The starting design is a 73-residue minibinder set against a HIT domain-containing protein from Actinomycetes.

Target: MTTLFSRIIAGELPGRFVWQDPEIVAFLSIAPLRPGHTLVVPRREVDRWTDADGALLARCFEVAQAIGQGVQRAWNAPRAGLVIAGFEVPHLHIHVAPVWDMSDFDFSKAKQEEDQSAMDEAAAKLRAALLELGYEQAGDFGPGV

Starting design: MIVRVYAFKYMGRWVGIFQFPDPETGEEKLRQLSVPPEQVAELEDGFYEVDLDDEQAEKLQNGKIVTVKVRKV

Backbone model:
């Protein structure tokens, strides 16, 4: 079975990628809670995080931590927020975003019609922050990512 | 112009995503568009075609969301 995220990972559908390694990718949400709202996604399809093996989860959280450092740096945010929900796409993904208070976790306020050029800029900004932090995974995107 | 979009339901709304080349650099950029409410009930996840007029194409290039009817491929 091929999920929306597997199609994006395979290059069949577009994504604003900010991280890739052999097991994990990350790309921006198309309906961000805040600029820089990123999805950390394993290449391997697993629906619910509660069904994933521990090693895969550990890798996902290592990458989520790196993305969190990146968004805090790029947006000078006091915290990086992290949520696993999974209702929209049956493919494990961790939401990571820069946050300033609890209202930033309100998905009903996610902006789906915000300036898409600003989303292009957010991707570049996050990549730059991750590279400054020493994460080479943010700068080396091969074919098929 | 005619573009092929992948339409799907996301957070209670139908969106179409596609790659749109920057006219000056040729760099592919992700762009989104919306589907009119009257079409929502008949859509399934999948590929569709959209015929964009010049104004719509310019808005999408500039990062704006447009609402356009989609056609089954």
């Amino acid at each position: 079975m091929t999920t929306l995220f597997s199609r994006i990972i395979a290059g069949e559908l577009p994504g604003r990628f900010v991280w890739q390694d052999p097991e994990i990718v990350a790309f921006l949400s198309i309906a961000p809670l805040r600029p820089g709202h990123t999805l950390v996604v394993p290449r391997r399809e697993v629906d619910r995080w509660t069904d994933a093996d521990g090693a895969l989860l550990a890798r996902c959280f290592e990458v989520a931590q790196a993305i969190g450092q990146g968004v805090q740096r790029a947006w000078n945010a006091p915290r990086a927020g992290l949520v696993i929900a999974g209702f929209e796409v049956p493919h494990l993904h961790i939401h990571v975003a820069p946050v300033w208070d609890m209202s930033d976790f309100d998905f009903s306020k996610a902006k789906q019609e915000e300036d898409q050029s600003a989303m292009d800029e957010a991707a570049a900004k996050l990549r730059a922050a991750l590279l400054e932090l020493g994460y080479e995974q943010a700068g080396d995107f091969g074919p098929g990512v | 112009m005619i573009v092929r979009v992948y339409a799907f339901k996301y957070m209670g709304r139908w969106v179409g995503i596609f790659q749109f080349p920057d006219p000056e650099t040729g760099e592919e950029k992700l762009r989104q568009l919306s589907v009119p409410p009257e079409q929502v009930a008949e859509l399934e996840d999948g590929f569709y075609e959209v015929d964009l007029d010049d104004e719509q194409a310019e808005k999408l290039q500039n990062g704006k969301i447009v609402t356009v009817k989609v056609r089954k491929v």

The binder presents a face of strands. On its first strand, Y6, F8 and Y10 cover a largely nonpolar patch formed by target L4, L13, I30 and A31. On its third, L30 lies along target P14, G15 and R16, while R31 forms a salt bridge with target D120. Binder residues 62 to 65 meet target Q116 and S117.

All structures and binding outcomes here come from computation, and none has been measured. Each round makes swaps in the binder and compares the result with the reference, the best design so far.

Round 1. What do Q19Y and Q32K do to the starting design?

Prediction: The pair ranks better and becomes the reference. On the binder's second strand, Q19 only rested against target P14, whereas tyrosine also hydrogen-bonds to the backbone of target G11 and L13. On the third strand, K32 gives up glutamine's bond to target Q116 and bonds to the backbone of target I30 and Q112. Both longer side chains can donate to exposed carbonyls, a plausible gain, though neither is tested alone.

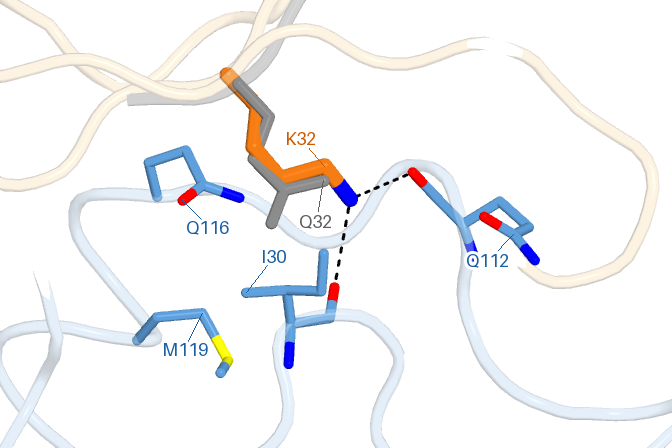
Q32K beside target I30, Q112 and Q116, with the old side chain gray, the new one orange and target residues blue. Each close-up shows one of several predicted models, with close polar atoms joined by dashes; the text follows the consensus of the predictions, so the two can differ.

Round 2. How does the design respond to Y10F, L30Y and K32D?

Prediction: Binding is computed to be far weaker. Without its hydroxyl, binder residue 10 loses touch with target E88. Binder Y30 lacks leucine's backbone hydrogen bond to target R16. Binder D32 bonds to target Q116 but drops lysine's links to the backbone of target I30 and Q112, as expected of a carboxylate, which cannot donate to carbonyls. Any of these losses could contribute.

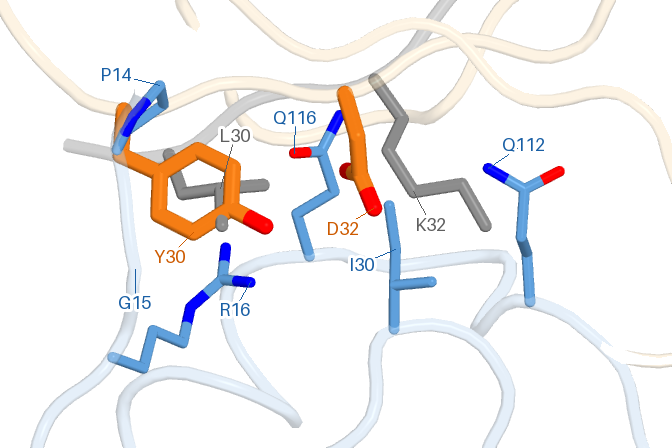
L30Y and K32D with target P14, G15, R16, I30, Q112 and Q116.

Round 3. What follows from R13Q, L30I and N62Q?

Prediction: This set ranks far worse. Binder Q13 only grazes target Q112, where arginine lay against it, but binder positions 30 and 62 keep their partners. Elsewhere, binder M11 loses its hydrogen bond to target E88 and its contact with target F107, and binder K64 loses its salt bridge to target D115. The damage may be indirect.

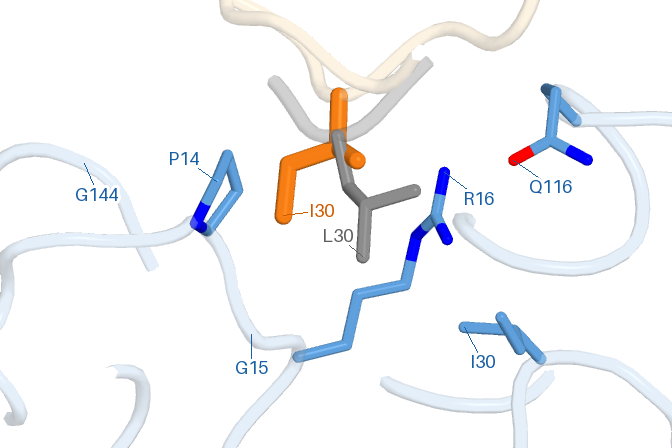
L30I near target P14, G15, R16, I30 and Q116.

Round 4. How do Y6K and R13Y fare together?

Prediction: They are strongly unfavorable, and the binder can no longer be placed reliably. In the reference, binder Y6 covers target L4, R7 and L13, and binder R13 touches target Q112. Lysine would put a positive charge by two leucines and an arginine, a likely mismatch, but there are no dependable new contacts to check.

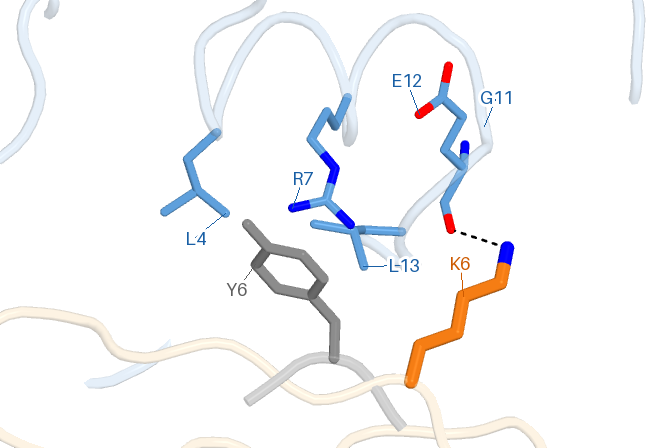
Y6K with target L4, R7 and L13.

Round 5. What happens with G63K and K64R in a binder loop?

Prediction: The design ranks worse. Binder K63 keeps glycine's backbone bond to target Q116 and adds packing on target Q116 and S117. However, binder R64 loses the salt bridge to target D115, and binder N62 lets go of target S117. The loop may depend on glycine's flexibility or lysine's particular fit.

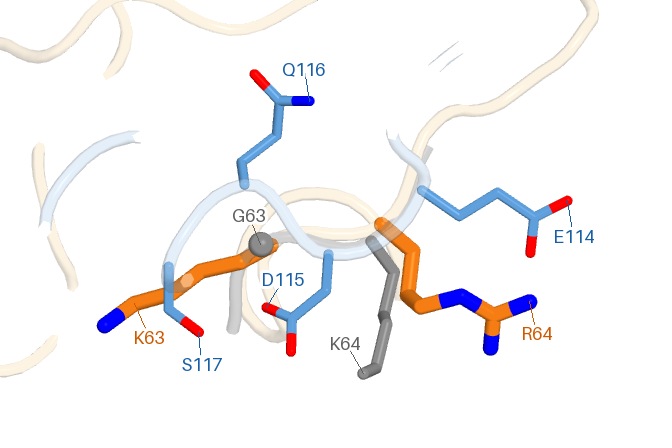
G63K and K64R beside target E114, D115, Q116 and S117.

Round 6. Where do L30M and D53T leave the design?

Prediction: Binding is modelled as stronger, and both swaps enter the reference. Binder M30 repeats leucine's packing along target P14, G15 and R16 and its backbone bond to R16. Binder position 53, in a loop, has no lasting target contact either way. Flexible methionine may settle more comfortably, but the contacts do not explain the gain.

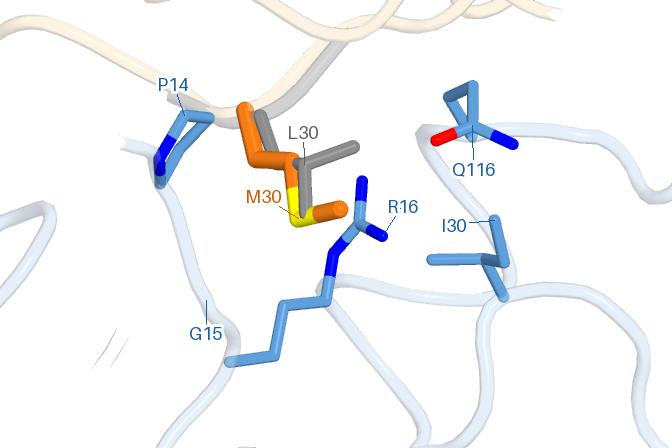
L30M against target P14, G15 and R16.

Round 7. What is the effect of Y19M and K32Q?

Prediction: The change is computed to be unfavorable. Binder M19 still touches target P14 but cannot replace tyrosine's hydrogen bonds to the backbone of target G11 and L13. Binder Q32 returns to target Q116, giving up the bonds to the backbone of target I30 and Q112. This mirrors round 1 and suggests that one or both sets of bonds matter.

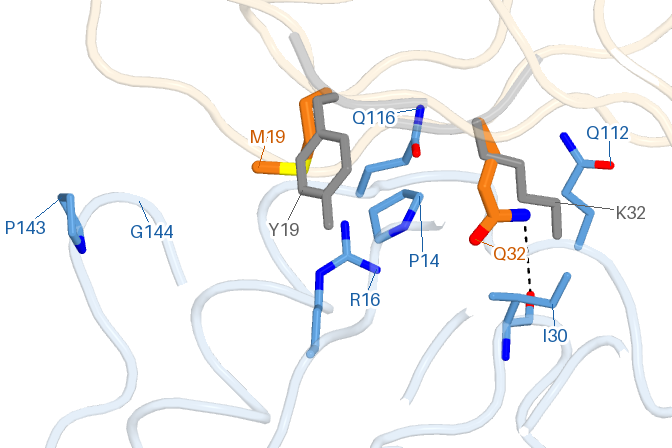
Y19M and K32Q among target P14, I30, Q112 and Q116.

Round 8. How do Y19R, S34L and D45E compare with the reference?

Prediction: They rank better, and all three are carried forward. Binder R19 covers less of the target than tyrosine but keeps the bonds to the backbone of target G11 and L13, suggesting that no ring is needed. On the third strand, binder L34 packs against target E113, which serine hardly reached. Binder E45 just brushes target L4. Binder Y10 and K32 also gain hydrogen bonds to target Q112, so the credit cannot be assigned to one swap.

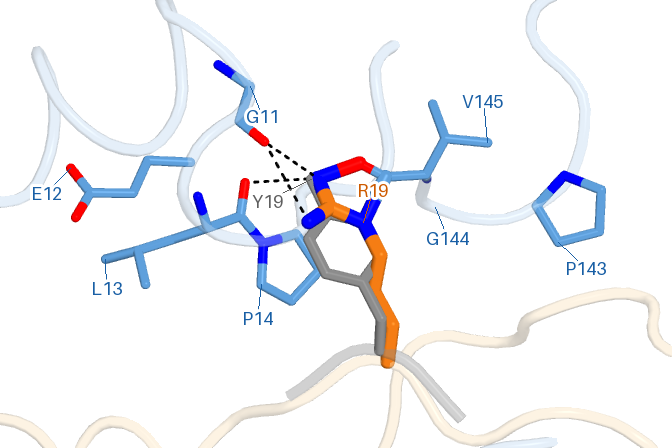
Y19R beside target G11, L13 and P14.

Round 9. What comes of K9L and I65V?

Prediction: The ranking is essentially unchanged, so the reference stays. Binder residue 9 scarcely meets target E88 as lysine or leucine. In the binder's loop, the smaller V65 touches target E113 and Q116 just as isoleucine did, so the extra carbon seems dispensable.

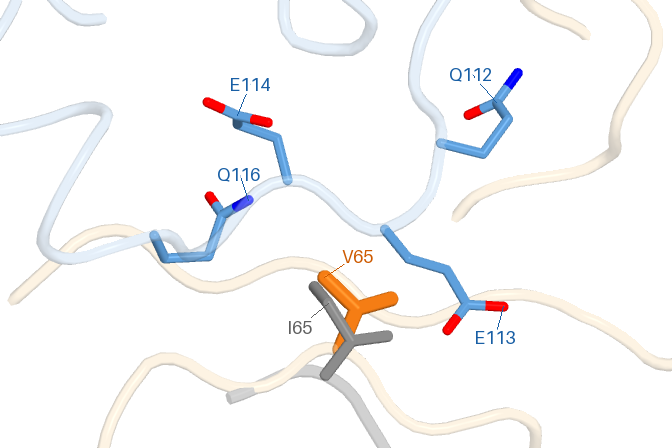
I65V near target E113 and Q116.

Round 10. What do F8I, Y10R and R19W bring?

Prediction: Far weaker binding is expected. Binder I8 keeps phenylalanine's partners, target L4 and I30. Binder R10 gains a salt bridge to target E88 but leaves target A31 and V89. Binder W19 touches target P14 and G144 without arginine's bonds to the backbone of target G11 and L13. The new charge pair evidently does not offset the other changes.

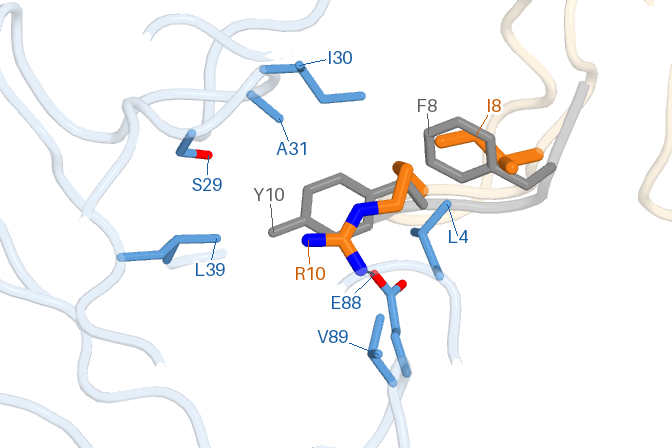
F8I and Y10R with target L4, I30, A31, E88 and V89.

Round 11. How does the binder take K9L, Y10N and L60I?

Prediction: It ranks about level with the reference. Binder N10 loses tyrosine's packing on target A31, E88 and V89, but keeps target I30 and adds a side-chain bond to target Q112. Binder L9 and the helix residue I60 have no persistent target contact. A large ring at position 10 appears optional.

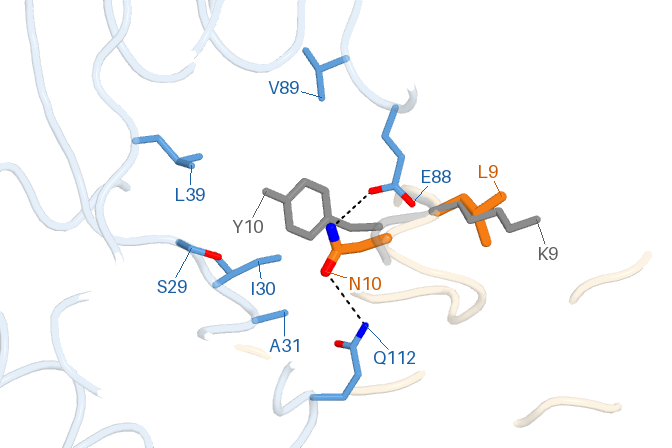
K9L and Y10N, shown with target I30, A31, E88 and Q112.

Round 12. What about N62H with I65V?

Prediction: The pair is computed to be neutral. Binder H62, in the helix, keeps the hydrogen bond to target S117. That bond uses the binder's backbone, which may explain why the side chain can change. Binder V65 again preserves the packing on target E113 and Q116.

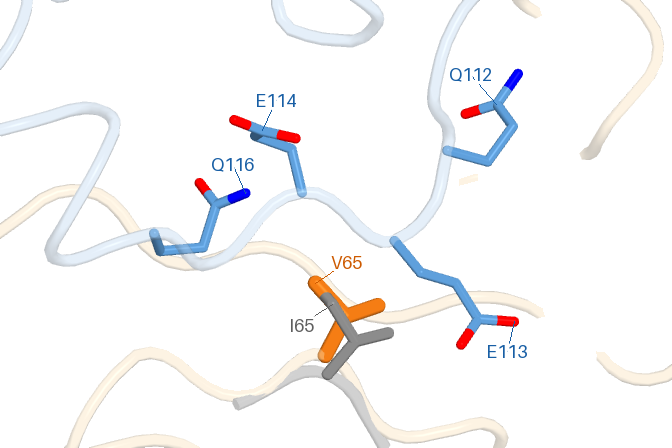
I65V alongside target Q112, E113, E114 and Q116.

Round 13. What results from Y6L, F8G and F47M?

Prediction: The design ranks far worse. Binder L6 keeps target L13 but loses target L4 and R7. Binder G8 has no side chain to cover target L4 and I30, and M47, on the fourth strand, falls away from target E12 and L13. Removing these rings probably uncovers the nonpolar patch, and glycine may also weaken the strand.

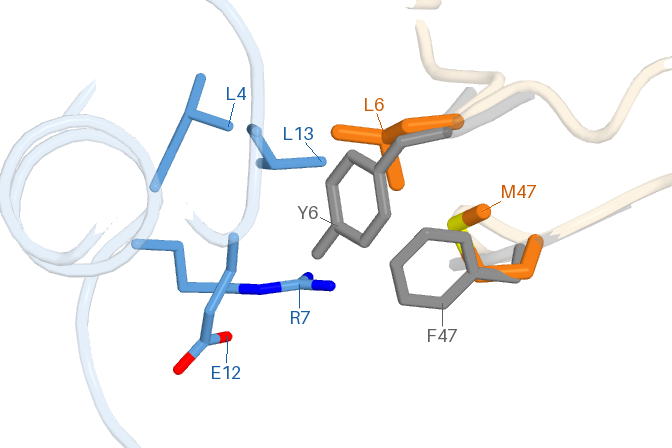
Y6L and F47M with target L4, R7, E12 and L13.

Round 14. How do M30E and R31N affect the third strand?

Prediction: Modelled binding is weaker. Binder E30 keeps methionine's contacts and adds a salt bridge to target R16 and bonds to the nearby target backbone. Binder N31 removes a positive charge near target R16, but forfeits the salt bridge to target D120 and most contact with target Q116. Those losses, or the cost of stripping water from glutamate, may outweigh the gains.

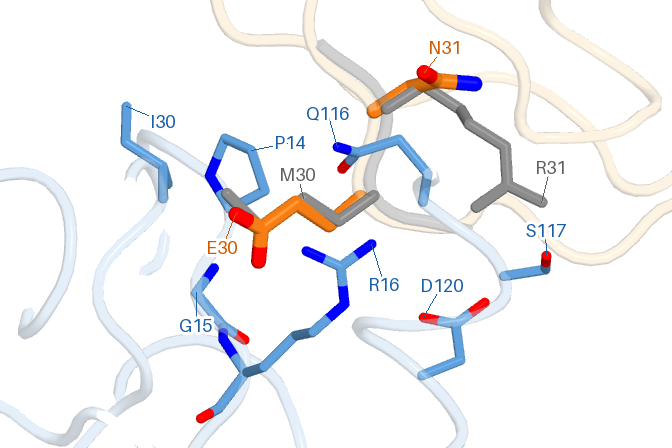
M30E and R31N near target G15, R16, Q116 and D120.

Round 15. What changes with F8M, K9E and F18L?

Prediction: The ranking holds about steady. Binder M8 stays on target L4 while losing target I30, which binder I17 now touches, perhaps in compensation. Binder positions 9 and 18 have little or no target contact before or after, consistent with their tolerating these swaps.

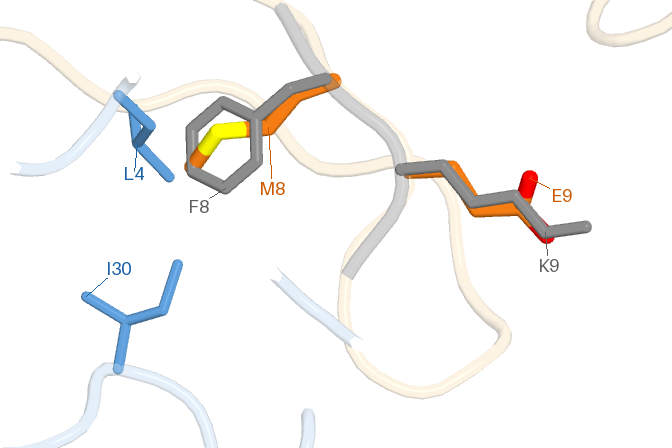
F8M and K9E, shown with target L4 and I30.

Round 16. How does Y10N combine with I65V?

Prediction: Computed binding is much the same. Binder N10 gives up target A31, E88 and V89 but retains target I30 and the backbone bond to target Q112. Binder V65 keeps isoleucine's partners. Asparagine's side-chain bond from round 11 is absent, so the tolerance does not seem to depend on it.

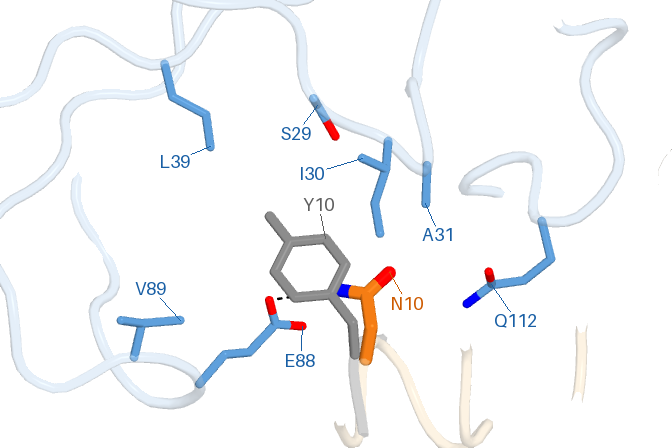
Y10N near target I30, A31, E88, V89 and Q112.

Round 17. What do M30F and R31D do?

Prediction: They rank worse. Binder F30 adds packing on target I30 but loses the backbone bond to target R16, as tyrosine did in round 2. Binder D31 hardly reaches target Q116 and cannot pair with the equally negative target D120. Binder K29 takes over that salt bridge, apparently without making up for the losses.

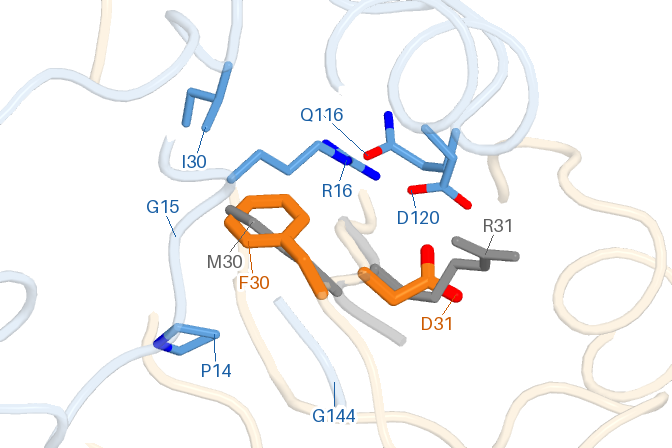
M30F and R31D with target P14, R16, I30, Q116 and D120.

Round 18. What is the outcome of Y6L and R19K?

Prediction: The pair is computed to be strongly unfavorable. Binder L6 again loses target L4 and R7. Binder K19 keeps the positive charge and touches target P14, but makes neither of arginine's bonds to the backbone of target G11 and L13. Charge alone does not reproduce those bonds, though the shares of the two swaps remain unknown.

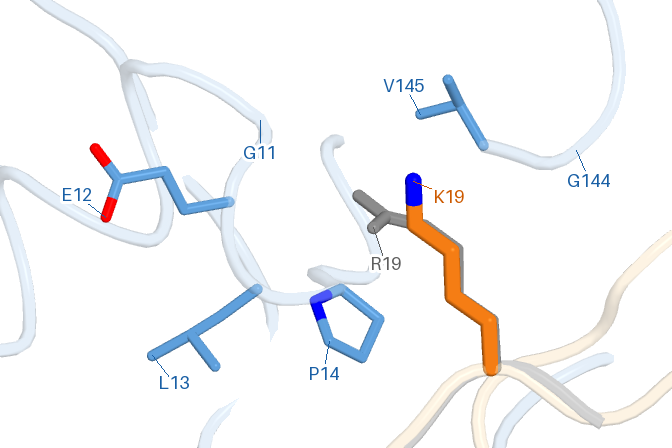
R19K beside target G11, L13 and P14.

The overall best is the round 8 design, carrying Q19R, L30M, Q32K, S34L, D45E and D53T. It ranks far better than the start, and its interface is predicted with confidence.

Final design: MIVRVYAFKYMGRWVGIFRFPDPETGEEKMRKLLVPPEQVAELEEGFYEVDLTDEQAEKLQNGKIVTVKVRKV

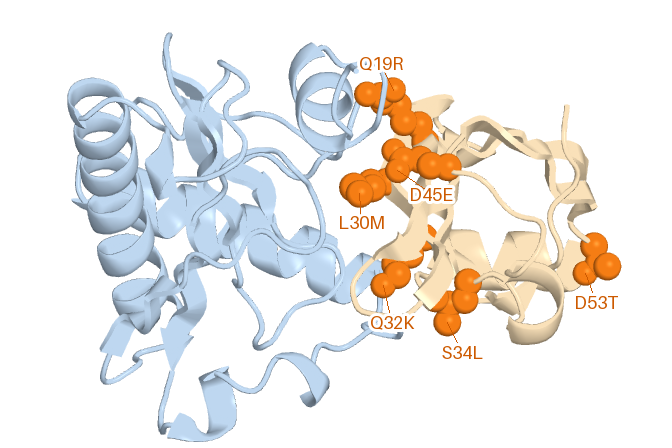
The final complex, with the target pale blue, the binder pale orange and side chains that differ from the start as orange spheres.

Because the swaps came in groups, the preferences at single positions are inferences. The predictions favor nonpolar cover over target L4, L13 and I30, supplied by binder Y6, F8 and F47. Every design that replaces Y6 ranks far worse, while methionine can serve at position 8.

They also favor side chains that donate hydrogen bonds to the target's exposed backbone: arginine or tyrosine at binder 19 for target G11 and L13, and lysine at binder 32 for target I30 and Q112. Binder 30 does best in designs with methionine lying along target P14 to R16. The leading designs keep binder R31 paired with target D120 and binder K64 with target D115, along with binder G63 and L34. Binder positions 9, 18, 60, 62 and 65 allow some variation, and position 10 accepts asparagine.

The predictions argue against shrinking the aromatic cluster, placing a ring at binder 30, shortening the basic side chains at binder 31 and 32, or counting on a new salt bridge to repay lost packing and backbone hydrogen bonds.